# Fitting a minibinder to gamma-glutamylcyclotransferase

The surface in question, on a Streptomyces gamma-glutamylcyclotransferase, combined helices with the loops around them and mixed oily side chains with charged ones. A helical minibinder of 64 residues lay across it, making most of its contacts through its second helix.

Target sequence: MTDQNAIPRGPDGTPLAFDLDGQAITARAAVELSEDLDRCTMYWTPTTLADGRQVEVRTVFTVFDEEAQKGPVPEGHVPHLYASSVYPPNPDPKCRPLPLDIPGTGEPPVYRLWVYGSLDEAKAGHPEAVEEVISGRARVVD

Starting binder: SFYSYLLKIVKKLNIKNEEDVDQALFIAAMAYQRDPRKTIKILEKAESPEELFKVLRDFLEENQ

In silico complex, binder last:
């Protein structure tokens, strides 16, 4: 088996994908981890959109540092590897739900409300994301 | 699994270079995590590696 396992890196050499211990991982390991929703889903809360629809707010370990993917990051950059988003209800946390697609509106899904640099930040942020959804303050972010 | 599906797409598009395979896996997984439905549509419709990479990269950059 050829070891294809170079660590994915952004333009400045910054690692782009991480495991739950914060270690840089290969593209193949990242894909496999990102499918493991039981390990990557930190919090989820069934709730209701302002328009009455049932949804879940999920806070997940995202595996990927999207900031480093887009371009160079400052020295001392902390990857934002946790994020909250709004999803259709899914009774099985092991199945990857699709991001919310509000039927009949054509609006893009609200797939990310917040990003966090640590699990502690994600724990504190999750109920804030839920409150923004309940209050109608969570809108499509451009 | 999505990984198994990605490998089928890599084979369908005849991507042989191992660095290109790793890059396809990485970019598609990032796109899938952001918007699974759109990513599946892109993967199903792409007819060449060049089209696949261009559409996925454009999607990742223009949505954020």
């Amino acid at each position: 088996m050829t070891d294809q396992n170079a660590i994915p890196r952004g333009p400045d050499g910054t690692p782009l994908a991480f495991d739950l211990d914060g270690q840089a991982i290969t593209a193949r390991a990242a894909v496999e981890l990102s499918e493991d929703l039981d390990r990557c889903t930190m919090y989820w809360t069934p709730t209701t959109l302002a328009d009455g629809r049932q949804v879940e707010v999920r806070t997940v370990f995202t595996v990927f540092d999207e900031e480093a993917q887009k371009g160079p990051v400052p020295e001392g950059h902390v990857p934002h590897l946790y994020a909250s988003s709004v999803y259709p209800p899914n009774p099985d946390p092991k199945c990857r739900p699709l991001p919310l697609d509000i039927p009949g509106t054509g609006e893009p899904p609200v797939y990310r409300l917040w990003v966090y640099g640590s699990l502690d930040e994600a724990k504190a942020g999750h109920p804030e994301a839920v409150e923004e959804v309940i209050s109608g303050r969570a809108r499509v972010v451009d | 699994s999505f990984y198994s599906y990605l490998l089928k797409i890599v084979k369908k598009l005849n991507i042989k270079n191992e660095e290109d395979v790793d890059q396809a896996l990485f970019i598609a997984a990032m796109a899938y995590q952001r918007d699974p439905r759109k990513t599946i549509k892109i993967l199903e419709k792409a007819e060449s590696p060049e089209e696949l990479f261009k559409v996925l990269r454009d999607f990742l950059e223009e949505n954020q």

All structures and binding effects described here were predicted by computation, and none was measured. A script chose the changes, and each mutant was built from and compared with the running best, which at first was the starting binder. Changes were carried forward only when they improved on it.

## 1. L25->Y

Binder L25, in the second helix, rested against target R28. Computationally, the binder carrying L25->Y bound less favorably than the running best.

The mutant could not be placed on the target with confidence, leaving no new contacts to inspect. A tyrosine ring may have been too bulky for the space that leucine occupied.

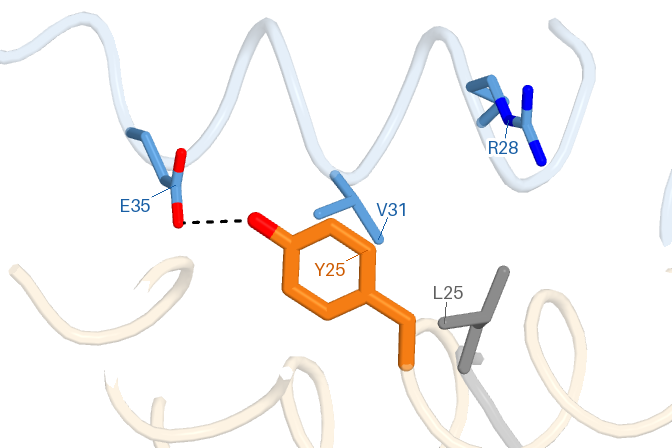
L25->Y beside target R28, V31 and E35, with the old side chain in gray, the new one in orange and target residues in blue. Here and below, any dashes link polar atoms that lie close in one sampled model; some don't hold up in repeat predictions, and the text doesn't count them.

## 2. E18->Q and R34->E

Both changes fell in the binder's second helix, where E18 had no steady contact with the target and R34 formed a salt bridge with target E66. For this pair, predicted affinity went down.

No reliable bound arrangement emerged. Glutamate at position 34 would put a negative charge near target E66, a plausible source of repulsion, although its effect could not be separated from that of E18->Q.

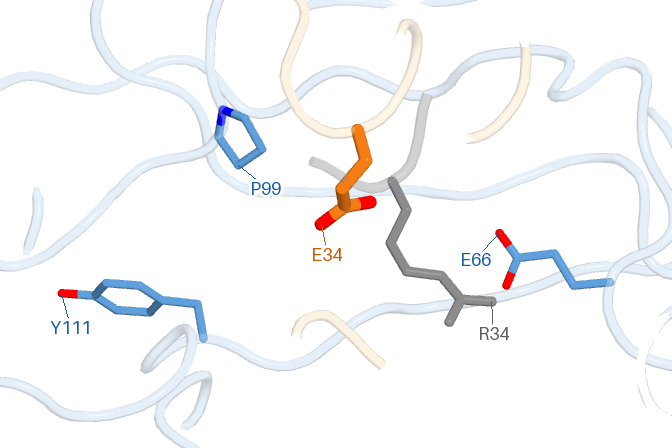
R34->E with target residues E66, P99 and Y111.

## 3. F26->Y and R34->S

Binder F26 sat in the second helix against a hydrophobic patch formed by target P8, L16, A27 and F64, while binder R34 paired with target E66. The predicted consequence of F26->Y with R34->S was worse binding.

Where this mutant would sit remained uncertain. Tyrosine would bring a polar hydroxyl into oily surroundings, and serine cannot form a salt bridge, so either change or both could have been responsible.

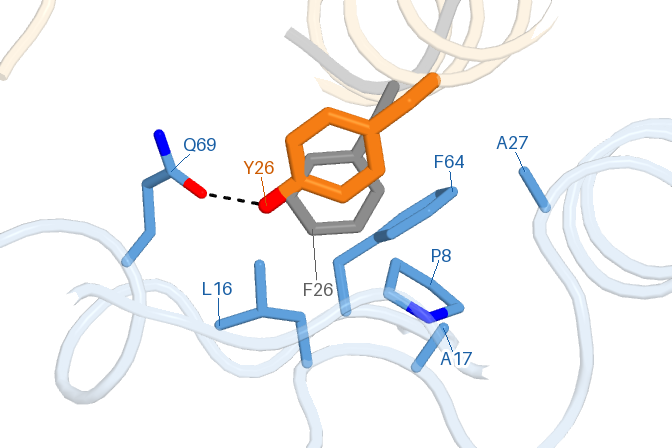
F26->Y among target residues P8, L16, A17, A27, F64 and Q69.

## 4. L7->M and P36->Y

Binder L7, in the first helix, made no lasting contact with the target, and binder P36, at the start of the third, leaned on target L98. Once L7->M and P36->Y were in place, the binder was predicted to bind far more tightly, and this mutant became the running best.

Binder Y36 lay against both R96 and L98 of the target, while M7 still had no steady partner there. Elsewhere, binder F2, D22 and F26 picked up target V31, P8 and A17, respectively. Binder D22 lost its salt bridge to target R28, and binder Y3 lost its contact with target E32 and its backbone hydrogen bond to target E35.

A broad aromatic ring suits both a leucine and the flat end of an arginine, which made Y36 the likelier source of the gain. A contribution from M7 could not be excluded.

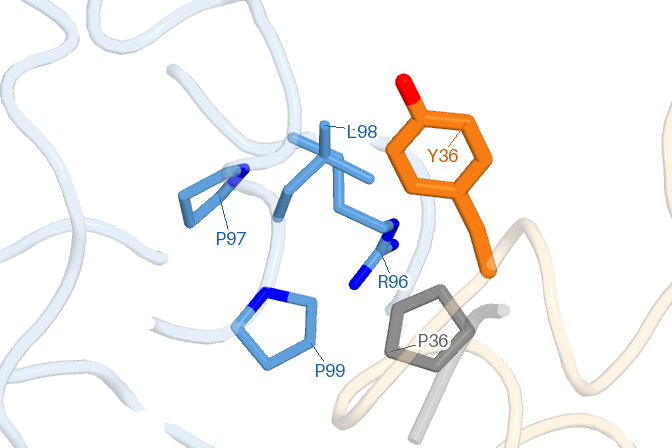
P36->Y beside target residues R96, P97, L98 and P99.

## 5. Y36->R

The binder's newly acquired Y36 covered target R96 and L98. When Y36->R was applied, the modelled hold on the target weakened.

Arginine only grazed those residues, and contacts from binder D22 to target P8 and from binder R37 to target L98 disappeared. A flexible, positive side chain was probably a poor substitute for a ring, especially beside the target's positive R96.

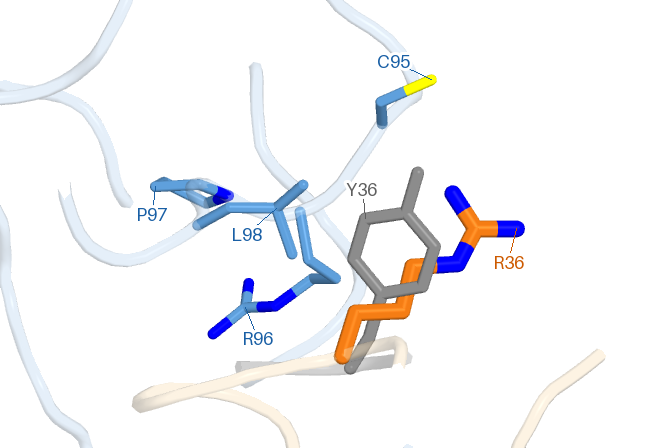
Y36->R with target residues C95, R96, P97 and L98.

## 6. R34->S

This time binder R34, the salt-bridge partner of target E66, was changed alone. R34->S was expected to weaken the complex greatly.

Serine made only a glancing contact with target P99, and the rest of the interface kept its contacts. That pointed to the missing salt bridge, since serine has neither the charge nor the reach of arginine.

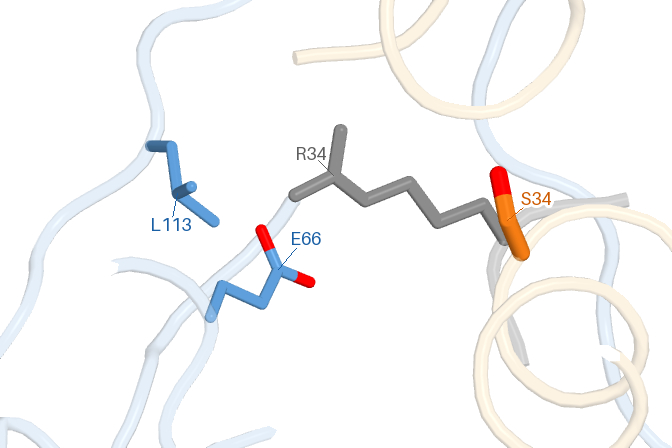
R34->S with target residues E66 and L113.

## 7. Y3->F

Binder Y3, in the first helix, lay against target R28 and V31. In the computed comparison, the binder carrying Y3->F bound less well than the running best.

Phenylalanine touched the same residues, so the contacts did not explain the loss. The tyrosine hydroxyl may have helped in a way they did not capture.

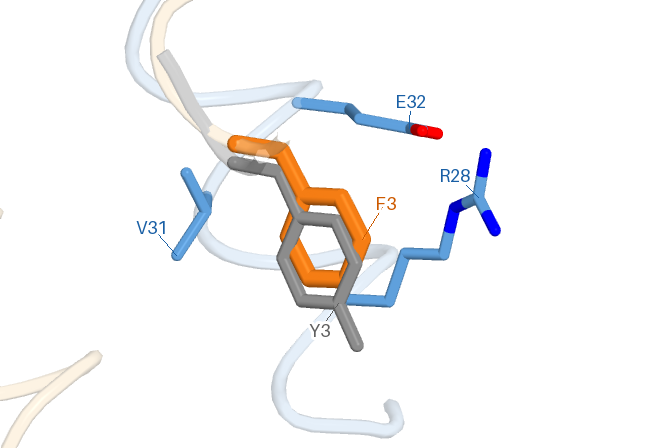
Y3->F beside target residues R28, V31 and E32.

## 8. R34->Q

Here glutamine, polar but uncharged, replaced the binder arginine that paired with target E66. With R34->Q, predicted affinity fell.

Glutamine merely brushed target P99 and Y111, while binder L25 gained a contact with target A27. Taken with the serine result, this suggested that hydrogen-bonding ability was not enough, and that the site favored a long side chain with a positive tip.

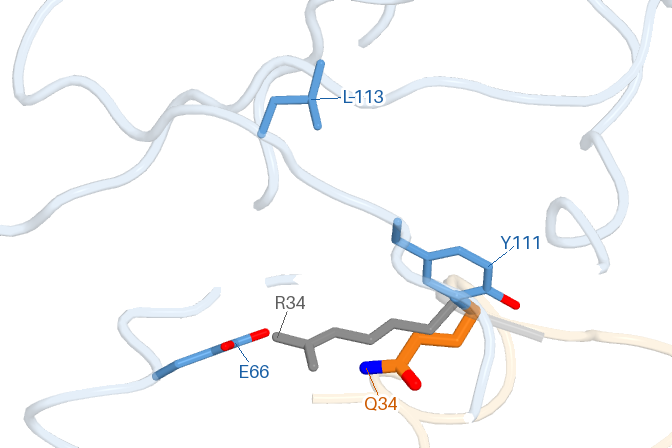
R34->Q with target residues E66, Y111 and L113.

## 9. M30->Y

Binder M30, in the second helix, nestled against target F64, E66 and Q69. For M30->Y, the computed consequence was much worse binding.

Tyrosine still touched target F64 and E66 and even hydrogen-bonded to the latter, but the binder shifted. Target A27 lost binder F26 and gained binder L25, and binder E18 came close to target D3, another negative residue. The rigid ring probably could not fit where methionine had bent into place, and a new hydrogen bond did not appear to repay the cost.

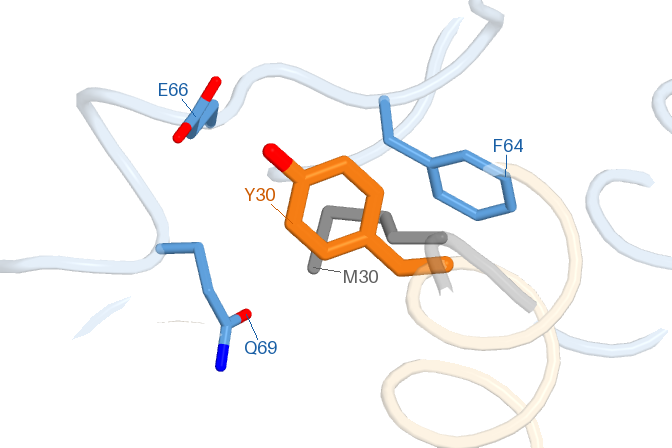
M30->Y against target residues F64, E66 and Q69.

## 10. M30->E

The same binder methionine, in contact with target F64, E66 and Q69, was next exchanged for glutamate. When M30->E was applied, the predicted association weakened sharply.

The mutant had no dependable position on the target. Glutamate is close to methionine in size, so charge was the likely problem: it would sit between the target's oily F64 and its negative E66.

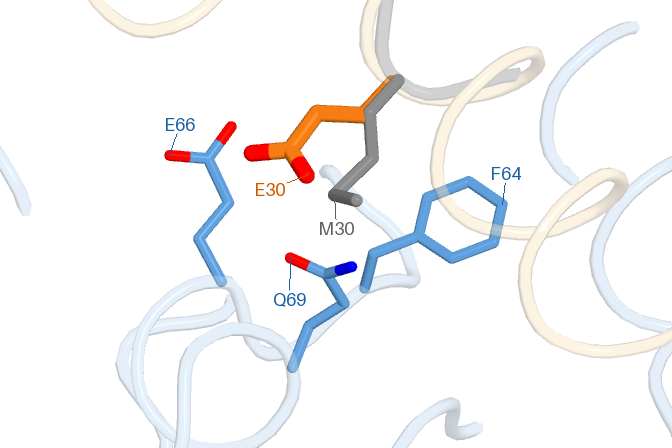
M30->E, with the mutant laid onto the earlier design's pose beside target F64, E66 and Q69.

## 11. Q33->D

Binder Q33, late in the second helix, hydrogen-bonded to the backbone of target T62 and touched target F64. Q33->D was expected to leave the complex far weaker.

Aspartate gave up both interactions for a salt bridge with target R96. Binder R34 also gained target Y111, while binder F2 lost target V31. Aspartate is shorter than glutamine and its side chain cannot donate a hydrogen bond, which may explain why it abandoned the backbone. The new charge pair was apparently a poor trade.

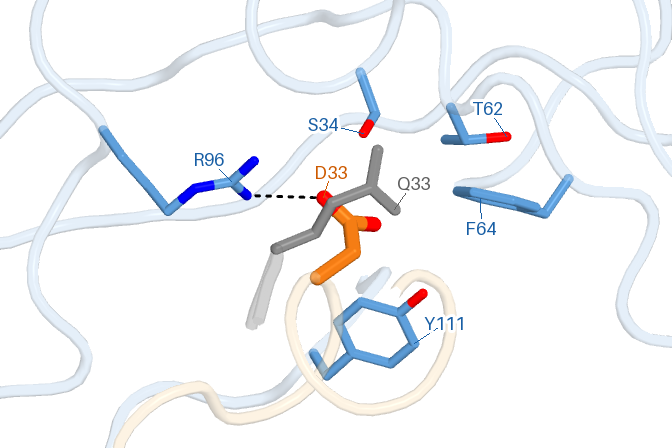
Q33->D among target residues S34, T62, F64, R96 and Y111.

## 12. F26->I

In the running best, binder F26 contacted target P8, L16, A17, A27 and F64. Once F26->I was introduced, the binder was modelled as binding more tightly. This became the running best, with I26 joining M7 and Y36.

Isoleucine kept all those partners except target A17. Nearby, binder Q23 formed a hydrogen bond to the backbone of target R9, and binder L25 and I27 met target A27 and Q69, respectively. Contacts from binder Y3 to target V31 and from binder D22 to target P8 were lost. A smaller but still hydrophobic side chain may have let the helix settle more snugly, bringing its neighbors into play.

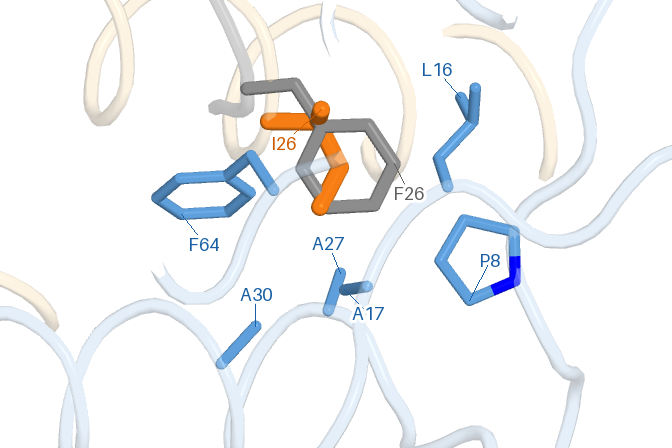
F26->I among target residues P8, L16, A17, A27, A30 and F64.

## 13. A29->G and Q64->P

Binder A29, in the second helix, touched target F64, while Q64, the binder's last residue, only skimmed target L113. Computationally, the binder carrying A29->G and Q64->P bound comparably to the running best, so neither change was kept.

G29 hardly reached target F64, P64 grazed target V140, and binder I27 lost target Q69. Neither the alanine methyl nor the tail seemed to contribute much, although opposing effects could have cancelled.

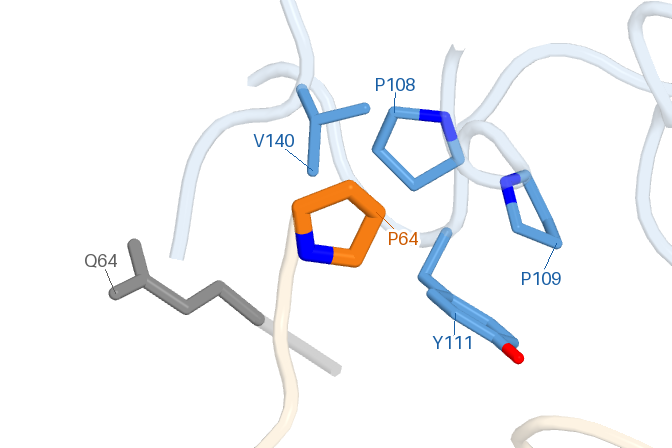
Q64->P, with the old binder laid onto the new pose near target P108, P109, Y111 and V140.

## 14. L25->K and Y36->P

Binder L25 now rested on target A27, and binder Y36 on target R96 and L98. The predicted result of combining L25->K with Y36->P was much poorer binding.

K25 still touched target A27, but P36 retained only target R96, and the binder moved. Its L6, E18 and I27 lost target V31, T2 and Q69, respectively, while its Y3 regained target V31. The result fitted the idea that the ring at position 36 mattered, though placing a charged lysine against a nonpolar alanine may also have cost something.

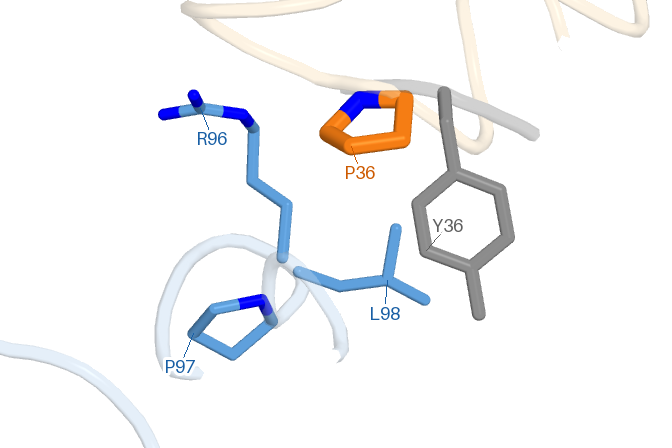
Y36->P beside target residues R96, P97 and L98.

## 15. M30->F and Q33->F

Binder M30 lay against target F64, E66 and Q69, and binder Q33 touched target T62 and hydrogen-bonded to its backbone. When both became phenylalanine, the predicted grip on the target weakened greatly.

The binder shifted, with F30 meeting target L16, F64, D65, E66 and Q69, and F33 meeting target E66 and R96. Binder F2 and Y3 gained backbone hydrogen bonds to target E35, and Y3 also reached target V31. However, the hydrogen bonds to the target backbone at T62 and R9 vanished, as did contacts from binder D22 to target A27 and from binder I26 to target L16. One or both rings probably pushed the helix out of a better seat.

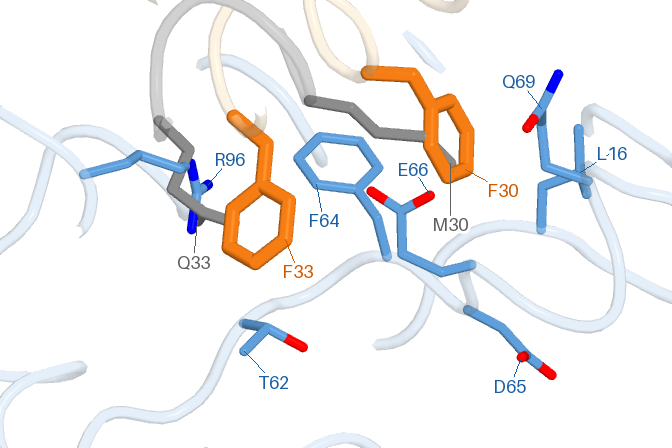
M30->F and Q33->F with target residues L16, T62, F64, D65, E66, Q69 and R96.

## 16. A29->G

Binder A29, whose methyl group touched target F64, was now changed by itself. A29->G was expected to leave the complex about as strong as before, and alanine stayed.

Glycine made only faint contact with target F64, and binder Q64 picked up target K70. Tested alone, the methyl group again appeared dispensable.

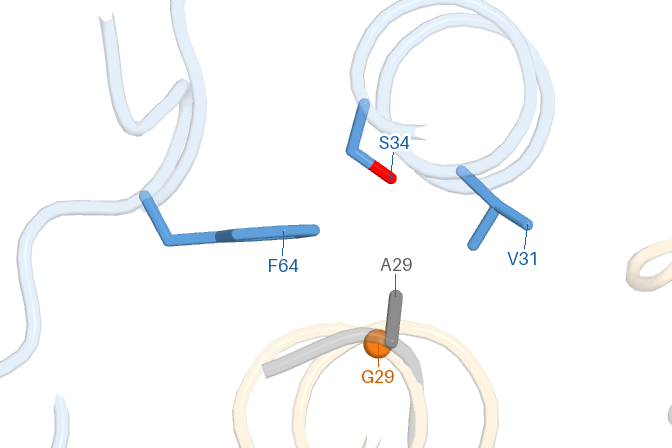
A29->G near target residues V31, S34 and F64.

## 17. I27->L

Binder I27, in the second helix, leaned against target Q69. The binder carrying I27->L was predicted to bind much as before, leaving the running best unchanged.

Leucine kept that contact. Binder Q23 switched its hydrogen bond from the backbone of target R9 to target Q69, and binder I26 lost target L16. These similarly sized, oily side chains seemed roughly interchangeable here.

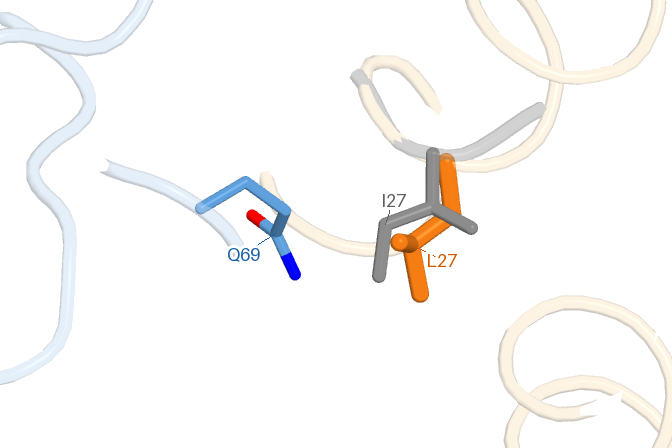
I27->L beside target residue Q69.

## 18. K11->D

Binder K11, in the first helix, had no persistent contact with the target. K11->D was expected to make little difference to the complex and was not carried forward.

Aspartate found no steady partner either. Reversing the charge was probably tolerated because this position lay away from the interface.

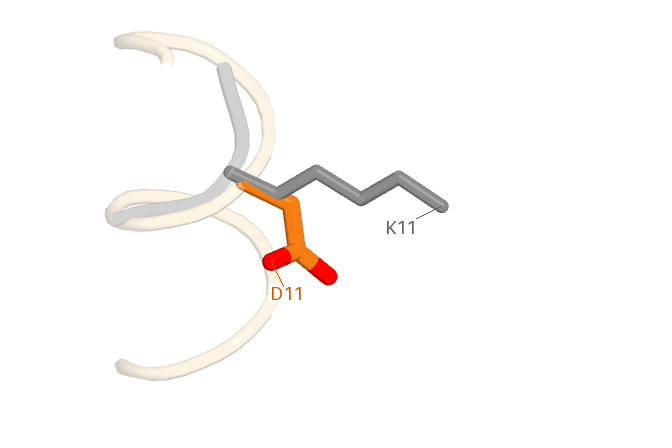
K11->D, with no target residue close enough to be drawn.

## 19. Y3->N and Q64->W

Binder Y3 rested against target R28, and binder Q64 lightly brushed target L113. In the calculations, the binder carrying Y3->N and Q64->W bound about as well as the running best, which stayed in place.

N3 hydrogen-bonded to the backbone of target R28 and touched target V31. W64 settled against target L113, and binder M7 reached target R28. These contacts may have offset the loss of the tyrosine ring, but neither change was tested alone.

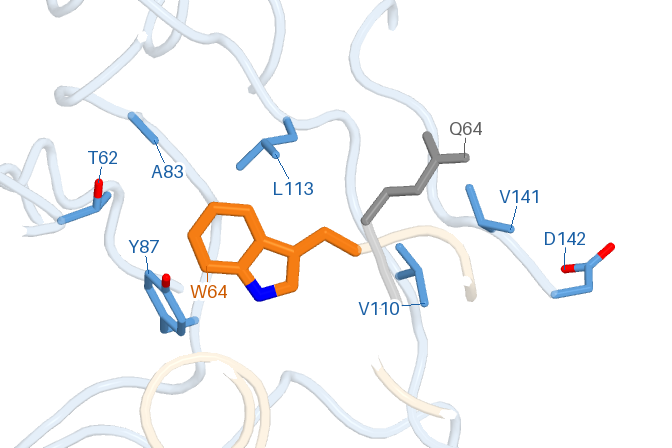
Q64->W with target residues T62, A83, Y87, V110, L113, V141 and D142.

## What this target wants from a binder

The best design was mutant 12, which carried L7->M, F26->I and P36->Y. Its interface was modelled with confidence, and it was predicted to bind far better than the starting binder.

Final binder: SFYSYLMKIVKKLNIKNEEDVDQALIIAAMAYQRDYRKTIKILEKAESPEELFKVLRDFLEENQ

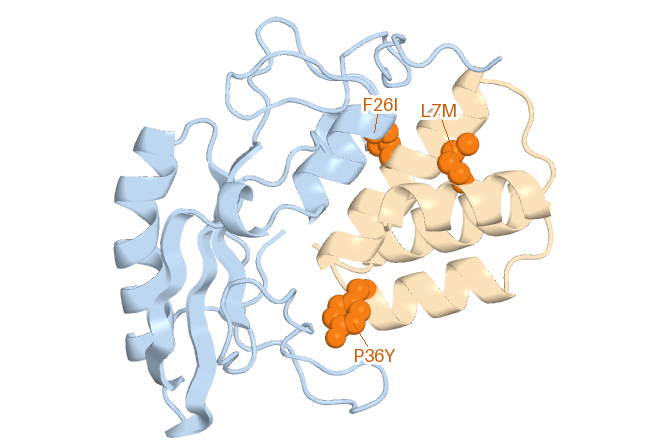
The whole final complex, with the target in pale blue, the binder in pale orange and the side chains that differ from the start as orange spheres.

The predictions favored an interface carried by binder positions 26, 30, 33 and 34 in the second helix and position 36 in the third. At 26, compact isoleucine suited the patch of target P8, L16, A27 and F64 better than phenylalanine did. At 30, flexible, uncharged methionine fitted against target F64, E66 and Q69. Glutamine at 33 reached the backbone of target T62, arginine at 34 paired with target E66, and aromatic tyrosine at 36 covered target R96 and L98.

Around that core, the predictions preferred leucine to tyrosine at binder position 25 and tyrosine to phenylalanine at 3. They tolerated the changes tried at 11, 27 and 29, and at 64, which was only ever changed alongside another residue.

They argued against rings or negative charge at binder position 30, aspartate at 33, removing the positive charge at 34 and giving up the ring at 36. A new hydrogen bond, salt bridge or wider spread of contacts did not improve predicted binding when it displaced these core interactions.